Client: The target is YdiU, a cytoplasmic protein from Enterobacteriaceae, and the site is a mostly helical surface with a few loop residues. The design is a 68-residue minibinder.

Target sequence: MWNLQRLAQTLSPFVAVDGLNEALDSYQQVLLTHYGQRMRQKLGFMTELKEDNALLNELFSLMARERSDYTRTFRMLSLTEQHSAASPLRDEFIDRAAFDDWFARYRGRLQQDEITDNERQQLMQSVNPALVLRNWLAQRAIEAVQKRVI

Starting binder: SREEIARLRREQFRLLLELSEVADEETFQIAMSYYWMVQQAAGDPETSPEETERMIREGIAWIEERLQ

Modelled complex:
């Protein structure tokens, strides 16, 4: 299995320190772009809207404060009915008011995609629990290095 | 300073890579979500450089605790 730390160690003897930092900065941006795209799929978004990043960021903030299980939370989000305020996730949050506020905005976002709950649930469950994130990130790192060398 | 934030961002990313070798998937996904939150804060003009630096240092500390 490819591993991101081993890739960086392999490059270090062949690249000046300033060149290594620039490569890491470039790789970070590519990684974050692909991560954002992947996270939209995990939330069940079929299109891209400007509010999506804020909605994801606010979910992460809630989960951090609540010490939520990442895999369980995203799996349970797939059960959302976009026209129902009911959610089994609500009981996982001590600050239920914060969850309710986020969840209302999340449901509003789902309604903009013109997709049925059943279709969205199937797509979300195909990526939740997702493929091992670190393997996907390692592959993107390898591809970015190969493109730079070429 | 912007240079200090960039340095800390690279340090956080390097630690994230180290964590990826030893952590279970759930722990790595949480660490990645912290990294994402910092990226959003760094791009937000309403977030002060001081607040951004604090967030990065919190993310670094979170990873370091789990590498011990």
């Amino acid at each position: 299995m490819w591993n991101l730390q081993r890739l960086a160690q392999t490059l270090s003897p062949f690249v000046a320190v300033d060149g290594l930092n620039e490569a890491l900065d470039s790789y970070q941006q590519v990684l974050l772009t692909h991560y954002g795209q992947r996270m939209r799929q995990k939330l069940g978004f079929m299109t891209e809207l400007k509010e999506d990043n804020a909605l994801l960021n606010e979910l992460f903030s809630l989960m951090a404060r609540e010490r939520s299980d990442y895999t369980r939370t995203f799996r349970m989000l797939s059960l959302t009915e976009q026209h129902s305020a009911a959610s089994p996730l609500r009981d996982e949050f001590i600050d239920r008011a914060a969850f309710d506020d986020w969840f209302a905005r999340y449901r509003g976002r789902l309604q903009q995609d013109e997709i049925t709950d059943n279709e969205r649930q199937q797509l979300m469950q195909s990526v939740n629990p997702a493929l091992v994130l670190r393997n996907w990130l390692a592959q993107r790192a390898i591809e970015a290095v190969q493109k730079r060398v070429i | 300073s912007r240079e200090e934030i960039a340095r800390l961002r690279r340090e956080q990313f390097r630690l994230l890579l180290e964590l990826s070798e030893v952590a279970d998937e759930e722990t790595f996904q949480i660490a990645m979500s912290y990294y994402w939150m910092v990226q959003q804060a760094a791009g937000d003009p309403e977030t002060s450089p001081e607040e951004t630096e604090r967030m990065i240092r919190e993310g670094i500390a979170w990873i370091e605790e789990r590498l011990q």

How do they fit together?

Consultant: The binder's first helix lies along target N21, D25 and Q28, while its second crosses target L32, F60 and Y70. All structures and outcomes here are predictions, unsupported by experiment. Each variant is built on, and compared with, the best design so far, which we call the template.

Client: What does Q29W do? The binder's glutamine, in the second helix, rests against target Y70 and L133.

Consultant: The modelled interface deteriorates. The tryptophan reaches target Y35, R38, M39 and Y70, but the binder shifts and loses its salt bridges to target D25 and R134. The ring probably needs more room than the original placement allows.

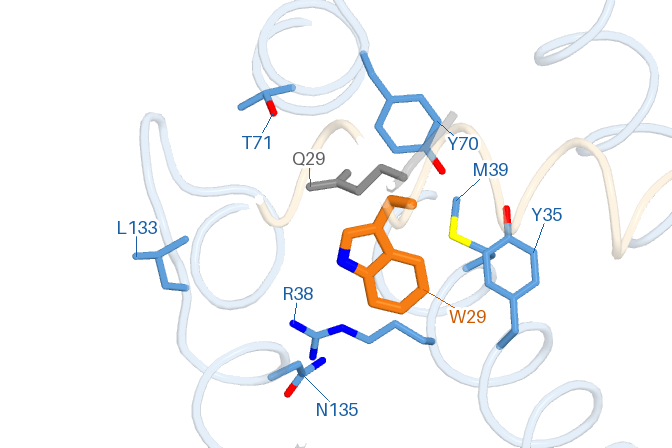
Q29W, with the old side chain gray, the new one orange, and target residues including Y35, R38, M39 and Y70 blue. In every panel, a dashed line is a polar contact in that particular model; the description keeps to bonds found in a majority of the models.

Client: Binder W36, in the same helix, sits among target L32, Y35, G36, N53, L56 and F60. What about W36M?

Consultant: It is strongly disfavored by the calculation, and the binder has no reliable placement. A flexible methionine presumably cannot fill the space that the broad indole ring covers.

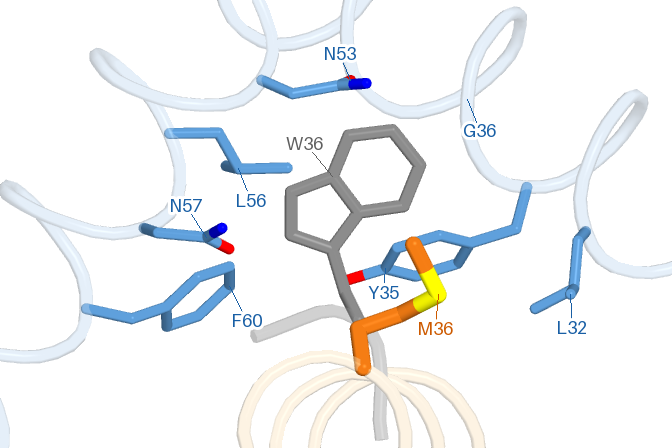
W36M beside target L32, Y35, L56 and F60.

Client: And E18T, in the first helix, where the glutamate touches target Q5?

Consultant: That is predicted to be harmless, though no gain, so the template stays. Threonine makes no lasting target contact, which suggests that touching Q5 matters little.

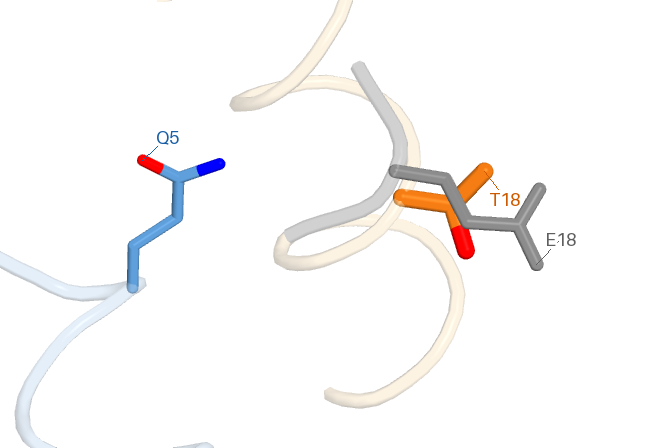
E18T with target Q5.

Client: How does W36F fare in the tryptophan's pocket between target L32 and F60?

Consultant: The calculation disfavors it. Phenylalanine keeps target Y35, G36 and L56 but loses L32, N53 and F60. It costs less than methionine, so a smaller aromatic ring seems to do part of the job.

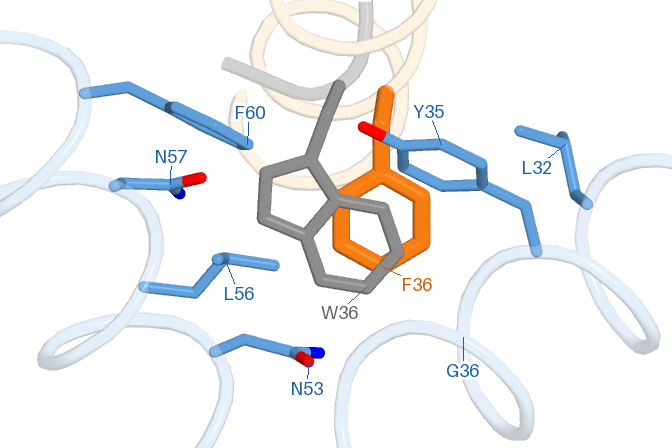
W36F among target L32, Y35, G36, L56 and F60.

Client: What if F28L and Q29G come together? Binder F28 lies on target R134 and L137, and its neighbor on target Y70 and L133.

Consultant: The modelled interface deteriorates sharply, leaving no dependable binding arrangement. Both side chains shrink, and glycine may loosen the helix, but their effects cannot be separated.

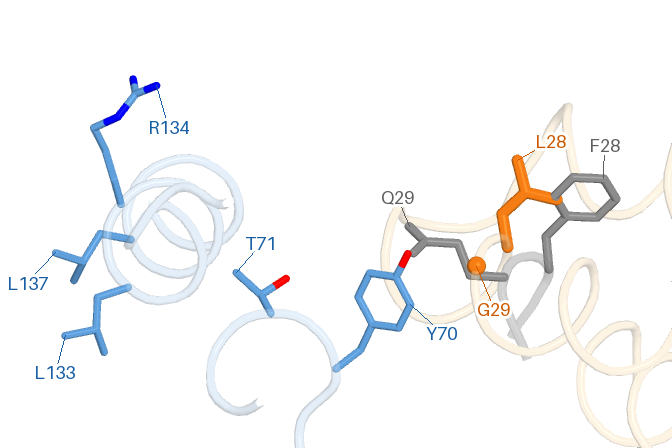
F28L and Q29G near target Y70, L133, R134 and L137.

Client: Take E25W with W36V. Binder E25 forms a salt bridge with target R134, and W36 occupies the pocket by target L56.

Consultant: The pair is predicted to be very harmful, and the binder's position becomes uncertain. Given the other replacements of W36, the small valine is a likely cause, although E25W may contribute.

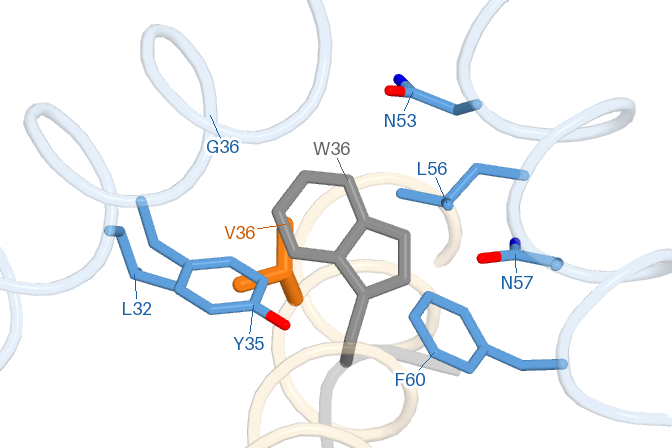
W36V with target Y35, L56 and F60.

Client: And F28Y with W36L, changing the rings that meet target R134 and F60, respectively?

Consultant: This variant is heavily disfavored by the calculation, with no trustworthy docking. Leucine probably leaves the pocket underfilled, while the tyrosine's own effect is unknown.

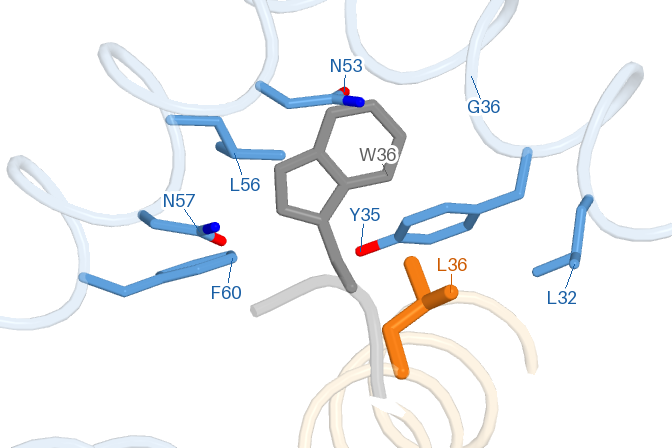
W36L with target L32, Y35 and F60.

Client: Binder A23, in the loop between the first two helices, hydrogen-bonds through its backbone to target R134. What does A23Q do?

Consultant: It is predicted to be harmful, and the binder cannot be placed with confidence. Glutamine could make the same backbone bond, so the contacts do not explain this.

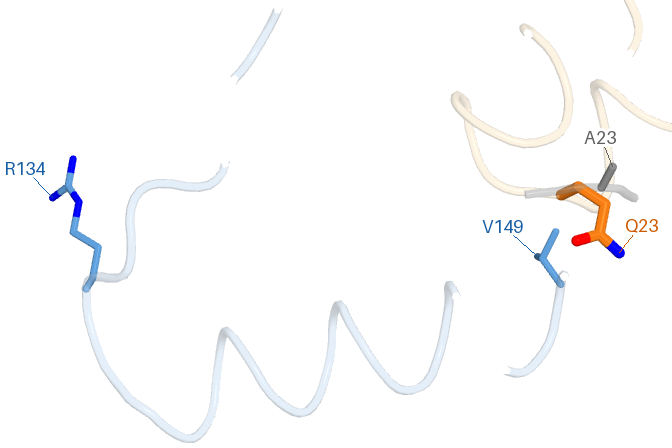
A23Q near target R134 and V149.

Client: What about S33M? That second-helix serine touches target F60.

Consultant: The modelled interface improves, and this becomes the template. Methionine also meets F60, and its longer nonpolar chain probably suits the aromatic surface better. Elsewhere, binder L17 gains target L137 and binder F28 gains target A130, while binder E25 trades its salt bridge for a hydrogen bond to target N128.

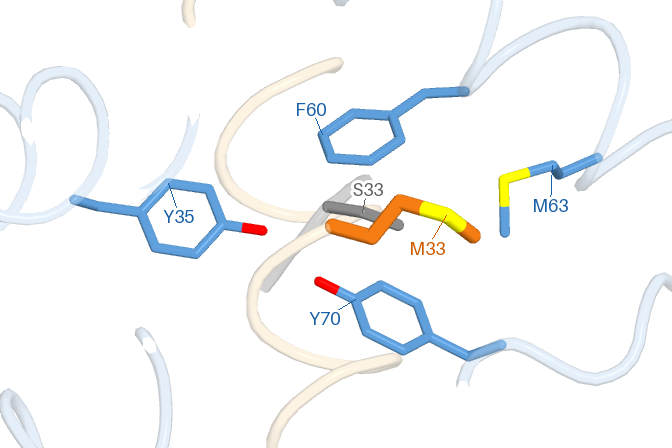
S33M beside target Y35, F60, M63 and Y70.

Client: How about F13D with Q39F? Binder F13, in the first helix, covers target L24, Y27, Q28 and L31, while binder Q39 meets target L32.

Consultant: Together they are predicted to be very harmful. Aspartate only grazes target Q28, the new phenylalanine lies on target Q29 and L32, and the binder moves. Putting a charge on a largely nonpolar patch is the likelier problem, though neither mutation is seen alone.

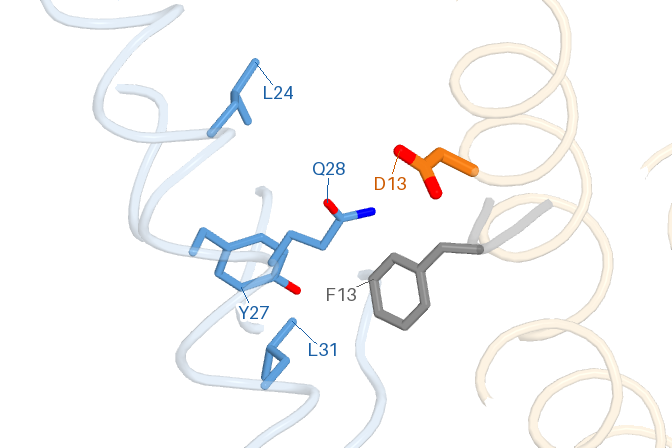
F13D with target L24, Y27, Q28 and L31.

Client: What happens with M33Q, replacing the methionine against target F60?

Consultant: The modelled interface deteriorates greatly. Glutamine still touches F60, but the contacts gained with target L137, N128 and A130 disappear. Since the side chains are similar in length, nonpolar character appears to be what counts.

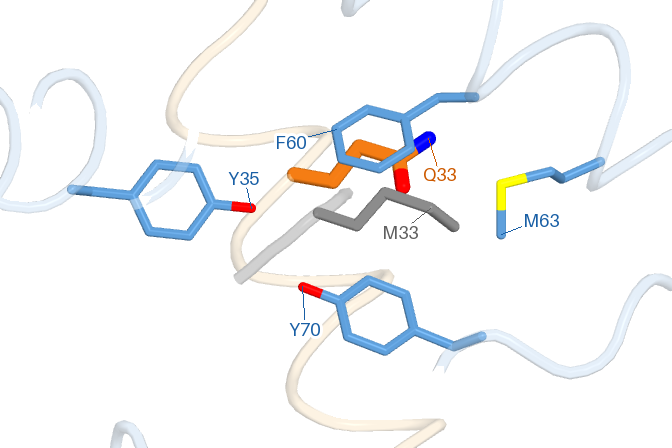
M33Q beside target F60, M63 and Y70.

Client: Consider F28K with D44N. Binder F28 now rests on target A130 and R134, while binder D44, in a loop, has no stable target contact.

Consultant: The calculation favors the pair, and both enter the template. Lysine lies against target L133, and the asparagine remains without a steady partner. Binder L17 moves from target L137 to Y27, and the backbone bonds to target R134 are lost. Lysine's hydrocarbon stem may suit L133, but neither mutation can take the credit alone.

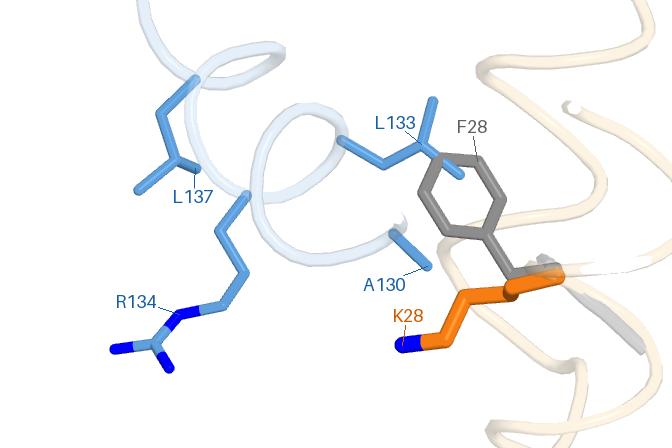
F28K among target A130, L133, R134 and L137.

Client: Binder R10, in the first helix, touches target N21 and forms a salt bridge with target D25. What does R10E do?

Consultant: The modelled interface holds about level, and the template stays. Glutamate finds no steady partner and the binder shifts. New contacts with target Y35, Y70 and T71 may offset the losses.

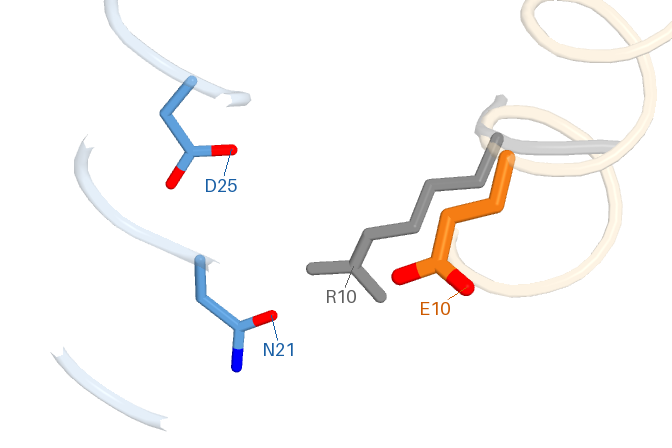
R10E with target N21 and D25.

Client: And E21K with E25V? Binder E21 now has no steady target contact, and E25 hydrogen-bonds to target N128.

Consultant: That combination is strongly disfavored by the calculation. Neither new residue holds a target contact, and the binder shifts, its Q29 losing target N128 and A130. The lost hydrogen bonds, the altered charge or valine's poor fit in helices could each contribute.

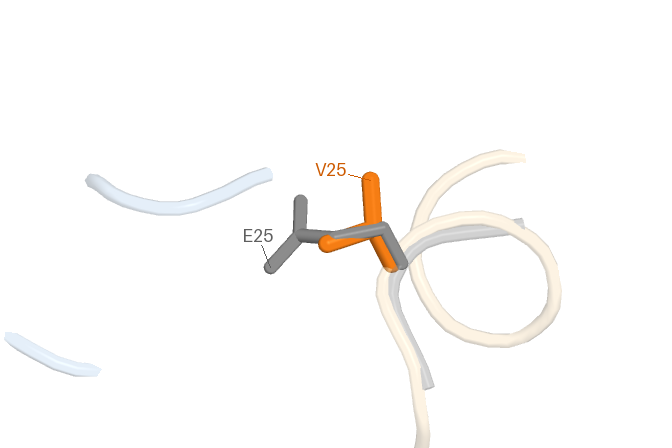
E25V, with the old binder laid onto the new pose and no target residue close enough to draw.

Client: What about Y35L? The binder's tyrosine, in the second helix, hydrogen-bonds to target Q28 and leans on both Q28 and L32.

Consultant: It is predicted to be helpful and joins the template. Leucine keeps only target L32, while binder I30 gains target Y70. A compact nonpolar contact seems sufficient here, even without the hydrogen bond.

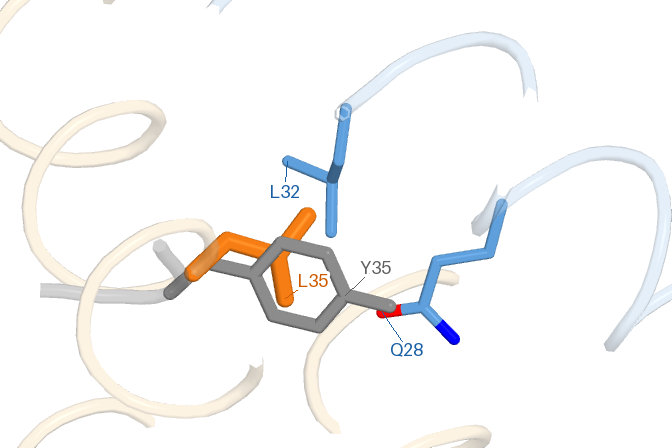
Y35L beside target Q28 and L32.

Client: Suppose R10K comes with L16S. Binder R10 still pairs with target D25, and L16, in the same helix, sits against target L133.

Consultant: The modelled interface deteriorates. Lysine scarcely reaches D25, serine has no steady contact, and the binder shifts. Since R10E is tolerated on an earlier template, losing the leucine is the more plausible cause, though it is not isolated.

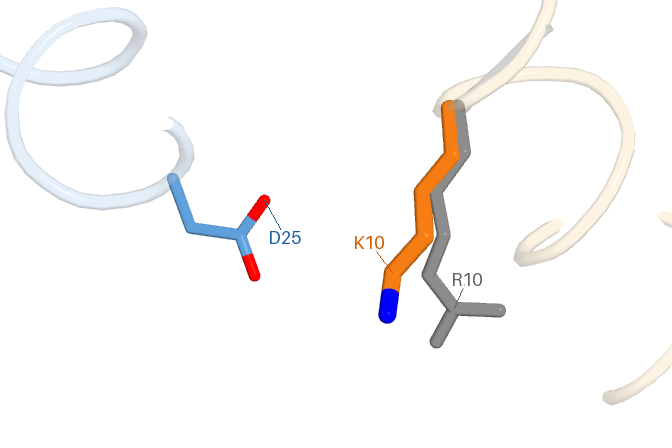
R10K near target D25, with the old binder laid onto the new pose.

Client: Binder R14, also in the first helix, only brushes target L24. How does R14S fare?

Consultant: The calculation neither favors nor disfavors it, so it is not kept. Serine skims target N3 and L24, suggesting that the arginine contributes little.

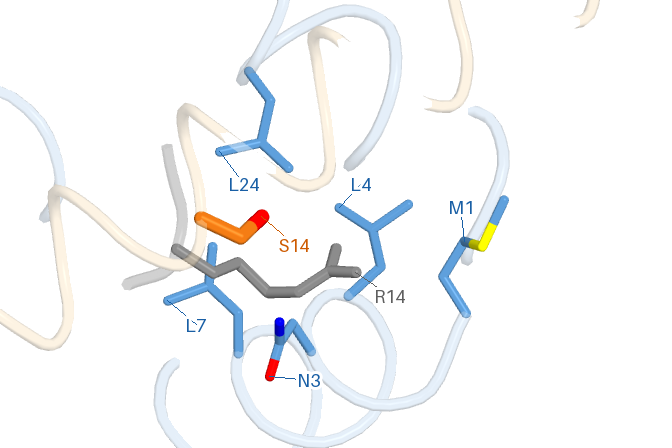
R14S near target N3, L4 and L24.

Client: And R14I, at that same light contact with target L24?

Consultant: It is predicted to be harmless, and the template is unchanged. Isoleucine settles against target L4 and L24, but binder Q29 loses target N128 and A130, and binder M32 loses target L133. The gains and losses may cancel.

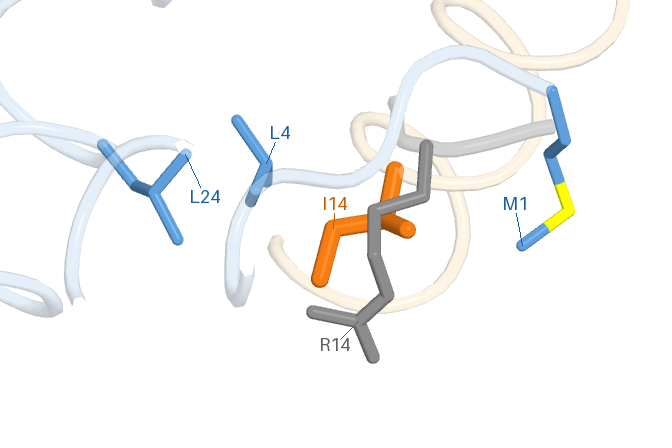
R14I with target M1, L4 and L24.

Client: Which design comes out best overall?

Consultant: The one carrying S33M, F28K, D44N and Y35L. Its interface is confidently predicted, and the calculation favors it far above the start.

Final binder: SREEIARLRREQFRLLLELSEVADEETKQIAMMYLWMVQQAAGNPETSPEETERMIREGIAWIEERLQ

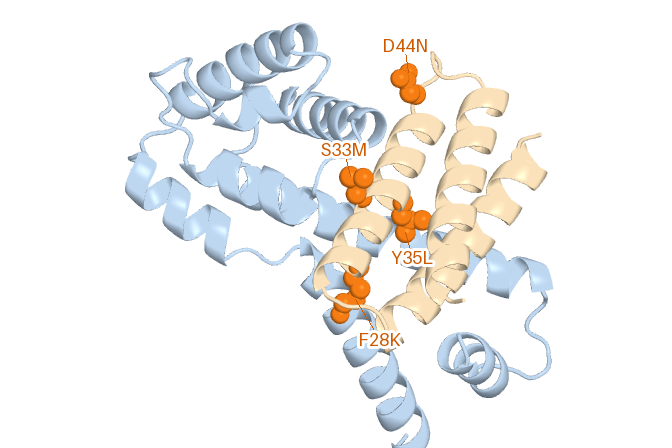
The whole final complex, with the target pale blue, the binder pale orange and the side chains that differ from the start as orange spheres.

Client: So what does this target want from a binder?

Consultant: The predictions favor a nonpolar core on the binder's second helix. Tryptophan at 36 fills the pocket lined by target L32, Y35, L56 and F60, and methionine at 33 covers target F60 and Y70. Leucine at 35 is preferred to tyrosine against target L32. On the first helix, aromatic F13 against target L24 and L31, and nonpolar L16 against target L133, also appear important, although that evidence comes from paired mutations.

Around this core, the favored design has polar E25 and Q29 hydrogen-bonding to target N128, and it accepts lysine at 28 alongside D44N. Binder positions 10, 14 and 18 tolerate the single mutations tried. The predictions argue against shrinking W36, placing a polar residue at 33, or putting tryptophan at 29 or glutamine at 23. With less certainty about the individual cause, they also discourage a negative charge at 13 and replacing the glutamates at 21 and 25 together.